The target was molybdenum cofactor biosynthesis protein 1 from Rhabditida (identified by orthology, and possibly a single domain).

Target sequence: MPAEGVPLNPHANLLTTDEIIQLAEIFAANGVEKIRLTGGEPTLRKDLVDIVARLSAIRGIRQIGLTTNGIVLARKLEQLVEAGLTKLN

Starting antibody Fv (heavy chain H: and light chain L:, each numbered sequentially): VH: QVQLQQSGAELVKPGASVKLSCTPSGFTTDLILIQWVKQRPEQGLEWIGRILLIIGSTKYDPKFQGKATITADTSSNTAYLQLSSLTSEDTAVYYCASANIGSTQRGTLFYWGQGTTVTVSS VL: DIEMTQSPSSLGVSVGEKVTMSCKSSQNLFYSTVKKNFLAWYQQKPGQSPKLLIYWASELESGVPDRFTGTGSGTDFTLTISSVKAEDLAVYYCQQGYSSPLTFGAGTKLELK

This is the structural model for those sequences.
């Protein structure tokens, strides 16, 4: 398992929200503690805050990171941190 | 081990201002939300507001608008609570608290500072 | 604002007794997106900071003895101590984390008879 966490790409055309959570639950059941949302432009998803909130409720997940190419608006960052975001890259 | 270290007790006169500090240590993340909570003698707990340290953004309970100002100094990783125009109603213990642990960050206060007593006396 | 109502305001107990205290919220604290009730319980001993006991209504914080049990959902929540010890004499607060402003109950003071 990667030290920086298992990368998940939440791009809307690749995975639904339920699919992302289902994968994360499988990873957590296999001992993964860190999830990193990466790839493409994850901040473009309208449900990104909800994805982070649902990831944070998975037993065993201890860190949730976001990797982004773009500018994160201050209000969006506040919402993400309140939802459970622990790292921004 | 996570700690929130608060500044020492304050004895101040009505009408003055006071600035309290809270310095987190032992956190494994840069995304630290510091919450401020007031407790008057033999009374319950009141949430004042919070600050996201890295960008200095704040949110307040409307009851404390104009009374409390929450700021941060990123170079010292310290949050501040300034209380203005002090009255006897401001005599209280002021706590800082934080929830920066993964899946339970939704308004739950896992870590508490030791509290700072502010006494407003004429 | 979400109002939090605790009862009783105080409770006299003997060591070894089972105690139960109530917390009611003016709004539903179940957040369906994450399937959790955003209700926490804190213990505050005289001269000390509050200490987290239970989060998500029923999850025991690390290091908290298992004689503490949180139950309930929605708007009605209960903290139970199965067998009170002398070190459990404190004020107990419930707190909703569902929305800002965060709000606390007025507390239940546990006193020795």
């Amino acid at each position: 398992m990667p030290a920086e966490g298992v990368p998940l790409n939440p791009h809307a055309n690749l995975l639904t929200t339920d699919e992302i959570i289902q994968l994360a639950e499988i990873f957590a059941a296999n001992g993964v503690e860190k999830i990193r949302l990466t790839g493409g432009e994850p901040t473009l998803r309208k449900d990104l805050v909800d994805i982070v909130a649902r990831l944070s409720a998975i037993r065993g997940i201890r860190q949730i990171g976001l990797t982004t190419n773009g500018i994160v608006l201050a209000r969006k960052l506040e919402q993400l941190v309140e939802a459970g975001l622990t790292k921004l890259n | 081990q996570v700690q929130l270290q608060q500044s020492g007790a304050e004895l101040v006169k009505p009408g003055a201002s006071v600035k309290l500090s809270c310095t987190p240590s032992g956190f494994t993340t840069d995304l630290i939300l510091i919450q401020w909570v007031k407790q008057r003698p033999e009374q319950g707990l009141e949430w004042i507001g919070r600050i996201l340290l890295i960008i200095g953004s704040t949110k307040y309970d409307p009851k404390f608008q104009g009374k409390a100002t929450i700021t941060a100094d990123t170079s010292s990783n310290t949050a501040y609570l300034q209380l203005s125009s002090l009255t006897s109603e401001d005599t209280a213990v002021y706590y800082c608290a934080s929830a920066n642990i993964g899946s339970t960050q939704r308004g739950t206060l896992f870590y508490w500072g030791q509290g700072t007593t502010v006494t407003v006396s004429s | 604002d979400i109002e939090m109502t605790q009862s009783p305001s105080s409770l006299g107990v003997s060591v070894g007794e089972k105690v139960t205290m109530s917390c009611k919220s003016s709004q539903n604290l179940f957040y369906s997106t994450v399937k959790k009730n955003f209700l926490a319980w804190y213990q505050q001993k005289p001269g000390q900071s509050p200490k987290l006991l239970i989060y998500w209504a029923s999850e025991l914080e690390s290091g908290v003895p298992d004689r503490f049990t949180g139950t309930g959902s929605g708007t009605d929540f209960t903290l139970t101590i199965s067998s009170v010890k002398a070190e459990d004499l404190a004020v107990y607060y419930c707190q909703q984390g569902y929305s800002s402003p965060l709000t606390f109950g007025a507390g239940t003071k546990l006193e020795l008879k």

All structures and effects were computational predictions, and none was measured in the laboratory.

The first design combined H:S103E and H:R106P in CDR-H3. H:S103 had hydrogen-bonded to the backbone of target S56, while H:R106 had grazed target E82 and A83. The predicted effect on binding was detrimental, and the starting Fv remained the parent sequence. The mutant could not be placed reliably on the target, so its contacts offered no explanation.

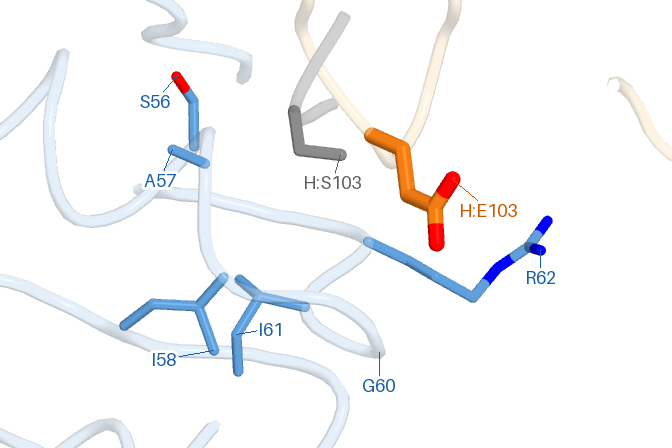
H:S103E is shown near target S56, A57 and R62, with the old side chain gray, the new one orange and target residues blue. Here and below, any dashes link polar atoms that lie close in one sampled model; some don't hold up in repeat predictions, and the text doesn't count them.

The second design paired H:L31I in CDR-H1 with H:S57W in CDR-H2. H:L31 had packed against target V81 and L85 through L88, and H:S57 had hydrogen-bonded to target E78. With these mutations, binding was predicted to be poorer, and both were dropped. No dependable binding mode emerged. Either the β-branched isoleucine or the bulky tryptophan may have fitted badly.

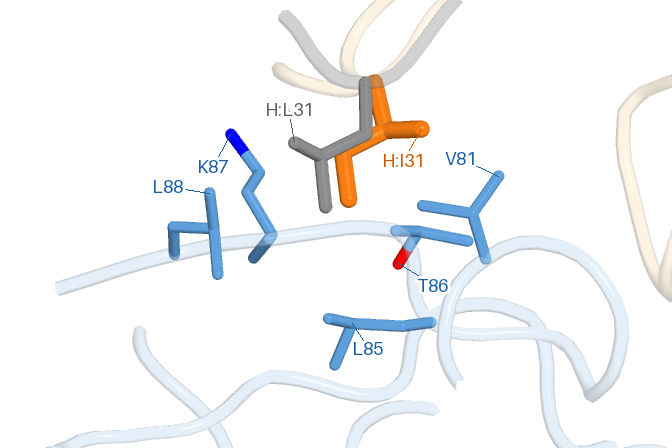
H:L31I is shown with target V81 and L85 through L88.

Next came H:R50F and H:T58P in CDR-H2. H:R50 had formed salt bridges with E78 and E82 on a target helix, whereas H:T58 had only brushed target E78. The pair was predicted to make little difference to binding and was not kept. H:F50 rested against target E82, and H:P58 made no stable contact. A new salt bridge from H:K59 to target E78 and hydrogen bonds from H:T104 to target S56 may have offset the loss of the arginine.

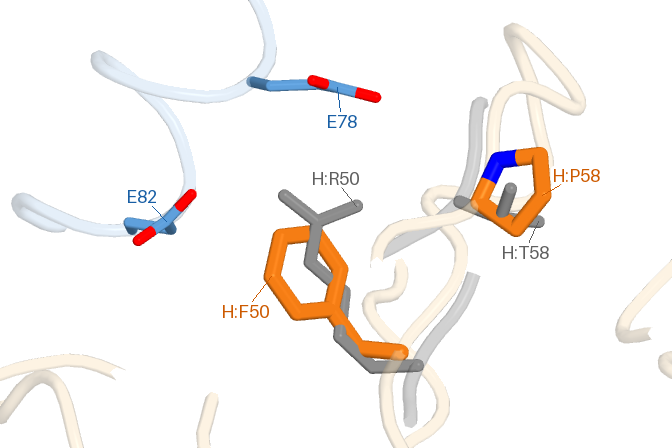
H:R50F and H:T58P are shown with target E78 and E82.

In the same loop, H:I54F and H:I55E replaced two isoleucines, the first grazing target L77 and the second packing against target A74 and L77. The substitutions were neutral with respect to predicted affinity, and the parent sequence stood. H:F54 packed against target L77 and L88, while H:E55 kept only marginal contacts. Hydrophobic packing gained at one position may have balanced that lost at the other.

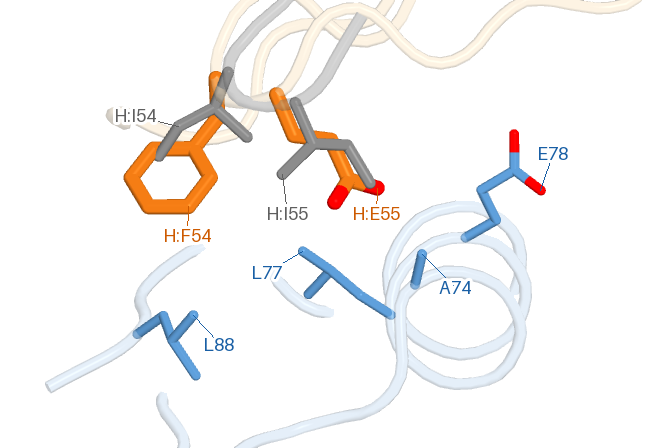
H:I54F and H:I55E are shown with target A74, L77, E78 and L88.

Binding was then evaluated for H:S57A with H:F110Y. H:S57 had both packed against and hydrogen-bonded to target E78, while H:F110 in CDR-H3 had no persistent target contact. The pair helped predicted binding, and this design became the parent sequence. H:A57 still packed against target E78, H:Y110 stayed off the target, and H:R106 gained packing against target E82. The serine hydrogen bond thus appeared dispensable, although the gain could not be assigned to either mutation.

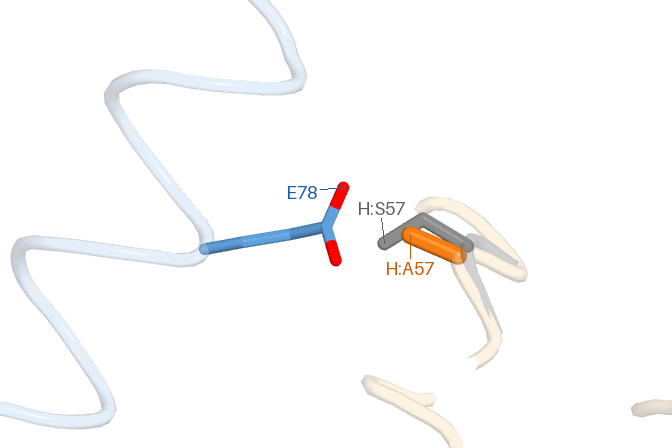
H:S57A is shown with target E78.

L:E61D shortened an acidic CDR-L2 side chain that had no lasting contact with the target. The binder bearing it was predicted to perform like the parent sequence, which was retained. L:D61 also lay outside the interface, probably explaining the tolerance, although H:R106 lost its packing against target E82.

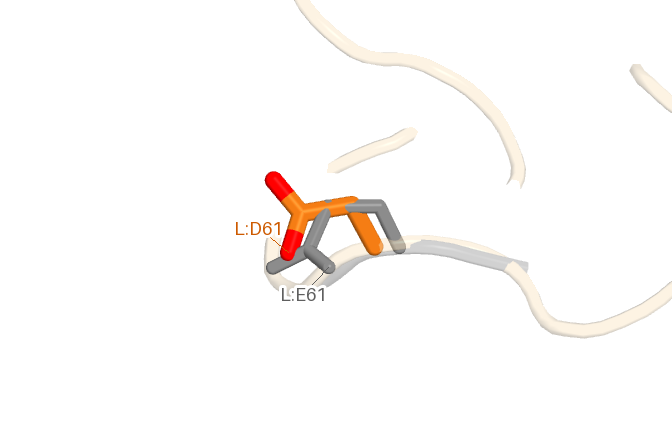
L:E61D is shown, with no target residue near enough to be drawn.

H:L31Y enlarged the leucine that lay against target V81, L85, T86 and K87 in the parent sequence. Its effect on computed binding was detrimental, and leucine was kept. The tyrosine reached target L77 and L88 but left L85. Elsewhere, H:R50 gained packing against target E78, and H:R106 lost it against target E82. This largely aliphatic patch may have poorly accommodated a large ring with a polar tip.

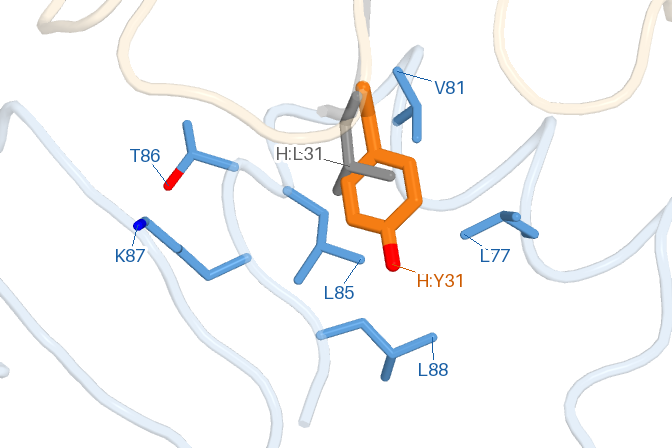
H:L31Y is shown with target L77, V81 and L85 through L88.

H:G102Y added an aromatic side chain in CDR-H3, where glycine had made a backbone-to-backbone hydrogen bond with target R62. With this mutation, binding was expected to be comparable, and the parent sequence was unchanged. H:Y102 hydrogen-bonded to target R62 through its backbone and also packed against it, apparently without net benefit.

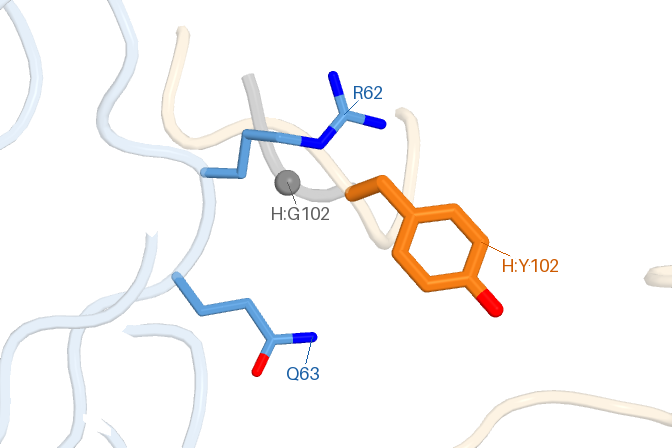
H:G102Y is shown with target R62 and Q63.

H:S103R altered the neighboring serine, which only skimmed target R62 in the parent sequence. The mutant was modelled as binding no differently and was set aside. H:R103 formed a backbone-to-backbone hydrogen bond with target R62 but brought two positive charges together, effects that may have cancelled. H:R106 no longer packed against target E82.

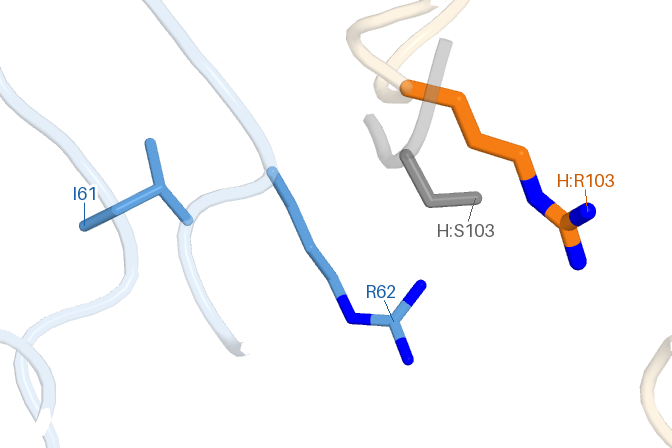
H:S103R is shown with target I61 and R62.

L:W56F reduced the CDR-L2 ring that rested on A57 in a target helix. The substitution was neutral for predicted affinity and was not adopted. L:F56 preserved the contact, suggesting that a smaller aromatic sufficed, even though L:V34 lost its packing against target R54 and A57.

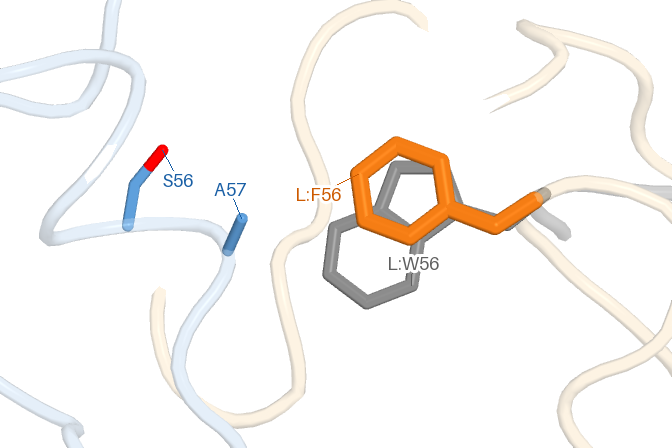
L:W56F is shown with target S56 and A57.

Binding was next evaluated for H:R106N with L:E59L. H:R106 had packed against target E82, and L:E59 in CDR-L2 had formed a salt bridge with target R59. The combination hurt predicted binding and was discarded. H:N106 only brushed target E82 and A83, and L:L59 held no stable contact. Loss of the charge pair, the packing or both could have been responsible.

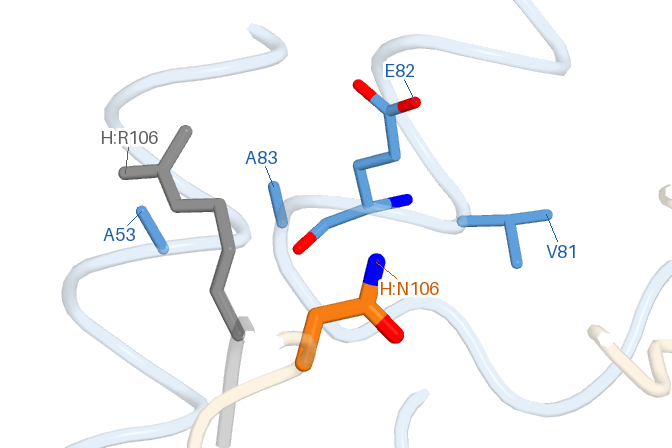
H:R106N is shown with target A53, V81, E82 and A83.

L:E59D shortened the same glutamate opposite target R59 while conserving its charge. This binder matched the parent sequence in predicted binding and did not replace it. L:D59 maintained the salt bridge, suggesting that either acidic side chain could serve.

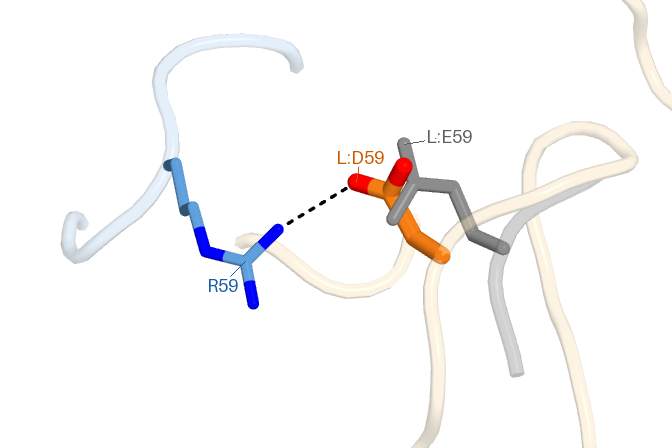
L:E59D is shown with target R59.

H:K59R exchanged the CDR-H2 lysine that formed a salt bridge with target E82. The effect on modelled binding was neutral, and lysine stayed. H:R59 paired with target E78 instead, so one salt bridge on this acidic helix face probably substituted for another.

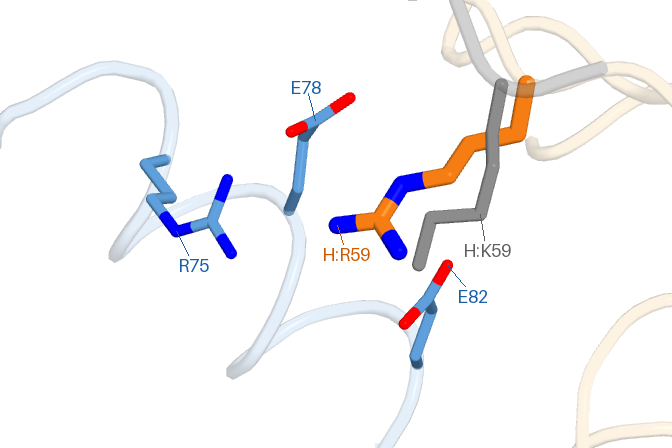
H:K59R is shown with target R75, E78 and E82.

H:G102A added a methyl group to the glycine whose backbone bonded to that of target R62. With this mutation, binding was predicted to be far better, and the design became the parent sequence. H:A102 kept the hydrogen bond and packed against target S56, I64 and G84. In CDR-H1, H:D30 and H:L31 gained backbone-to-backbone hydrogen bonds with target T86, and H:D30 packed against target K87. H:T29 lost its hydrogen bond to target T86, while H:R106 and L:V34 lost packing against target E82 and R54, respectively. The methyl probably filled a recess too small for tyrosine, and may have stiffened the loop and helped CDR-H1 seat more closely.

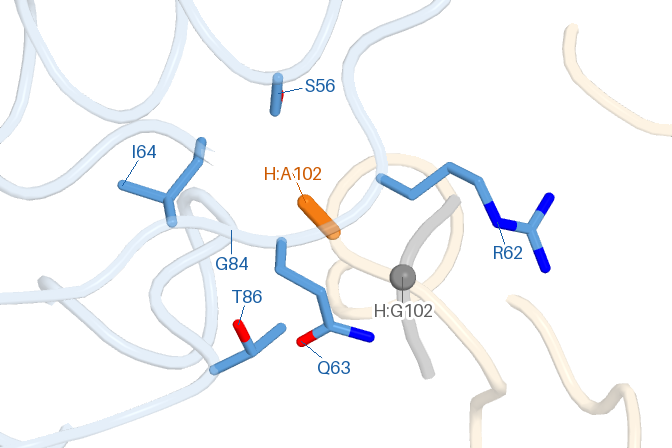
H:G102A is shown with target S56, R62, I64 and G84, with the old binder superimposed on the new pose.

H:D30G and H:R50G removed two charged side chains. Besides its backbone bond to target T86, H:D30 had packed against and formed a salt bridge with target K87, while H:R50 had bridged target E78 and E82. The pair was predicted to make the Fv bind far worse and was rejected. H:G30 barely reached target T86, and H:G50 had no stable contact. H:L31 lost its backbone bond to target T86, and H:L52 and H:A57 came away from target E78. New contacts from H:T29 to target T86 and H:L31 to target L77 did not compensate. Lost salt bridges and added flexibility were plausible causes, but the two mutations' shares were unresolved.

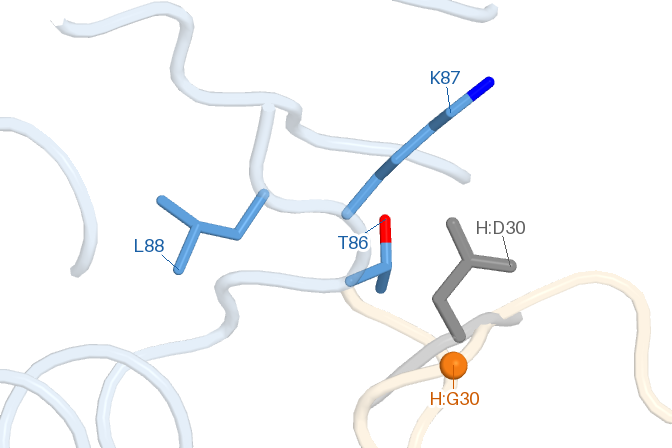
H:D30G is shown with target T86, K87 and L88.

H:A102Y and H:Q105K were combined in CDR-H3. H:A102 had nestled against target S56, I64 and G84, while H:Q105 had packed against target V81, G84 and T86 and hydrogen-bonded to the backbone of target L85. The binder bearing both was predicted to greatly underperform the parent sequence, which was retained. H:Y102 engaged only target R62, and H:K105 merely grazed target I61. H:D30 lost its backbone bond to target T86 and its packing against target K87, while the earlier H:T29 hydrogen bond and H:R106 packing returned. The tyrosine probably undid the fit that alanine had allowed, although losing the glutamine may also have contributed.

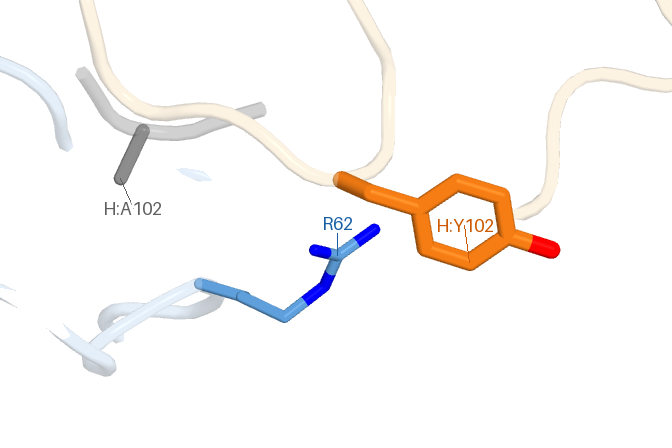
H:A102Y is shown with target R62, with the old binder superimposed on the new pose.

The best design overall carried H:S57A, H:G102A and H:F110Y. It had a confidently modelled interface and was predicted to bind far better than the starting Fv.

Final sequence: VH: QVQLQQSGAELVKPGASVKLSCTPSGFTTDLILIQWVKQRPEQGLEWIGRILLIIGATKYDPKFQGKATITADTSSNTAYLQLSSLTSEDTAVYYCASANIASTQRGTLYYWGQGTTVTVSS VL: DIEMTQSPSSLGVSVGEKVTMSCKSSQNLFYSTVKKNFLAWYQQKPGQSPKLLIYWASELESGVPDRFTGTGSGTDFTLTISSVKAEDLAVYYCQQGYSSPLTFGAGTKLELK

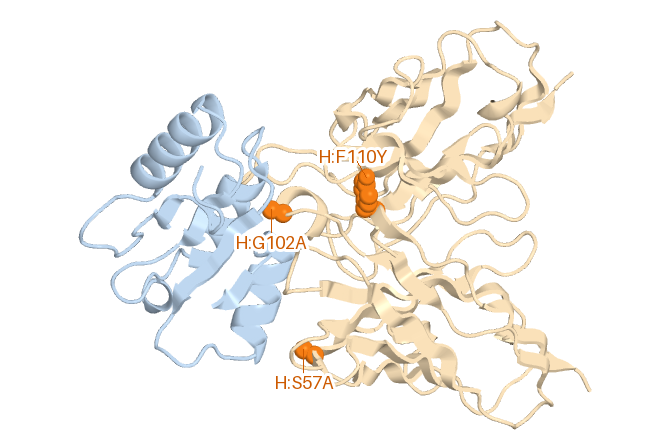
The final complex is shown with the target pale blue, the binder pale orange and the side chains of H:S57A, H:G102A and H:F110Y as orange spheres.

Taken together, the predictions most clearly favored alanine at H:102, over glycine or tyrosine, to fit against target S56, I64 and G84. They also favored leucine at H:31, backbone pairing of CDR-H1 with target T86, and H:A57 with H:Y110 as a pair. In the preferred interface, H:L33, H:L52 and H:I55 covered the hydrophobic target residues A74, L77 and V81, and H:Q105 bonded to the backbone of target L85. Charges were complementary, with H:R50 and H:K59 facing the target E78/E82 patch, H:D30 facing target K87, and either acid at L:59 facing target R59. Arginine at H:59 and phenylalanine at L:56 were tolerated. The predictions disfavored H:L31Y alone and, as pairs, H:S103E/H:R106P, H:L31I/H:S57W, H:R106N/L:E59L and, most strongly, H:D30G/H:R50G and H:A102Y/H:Q105K.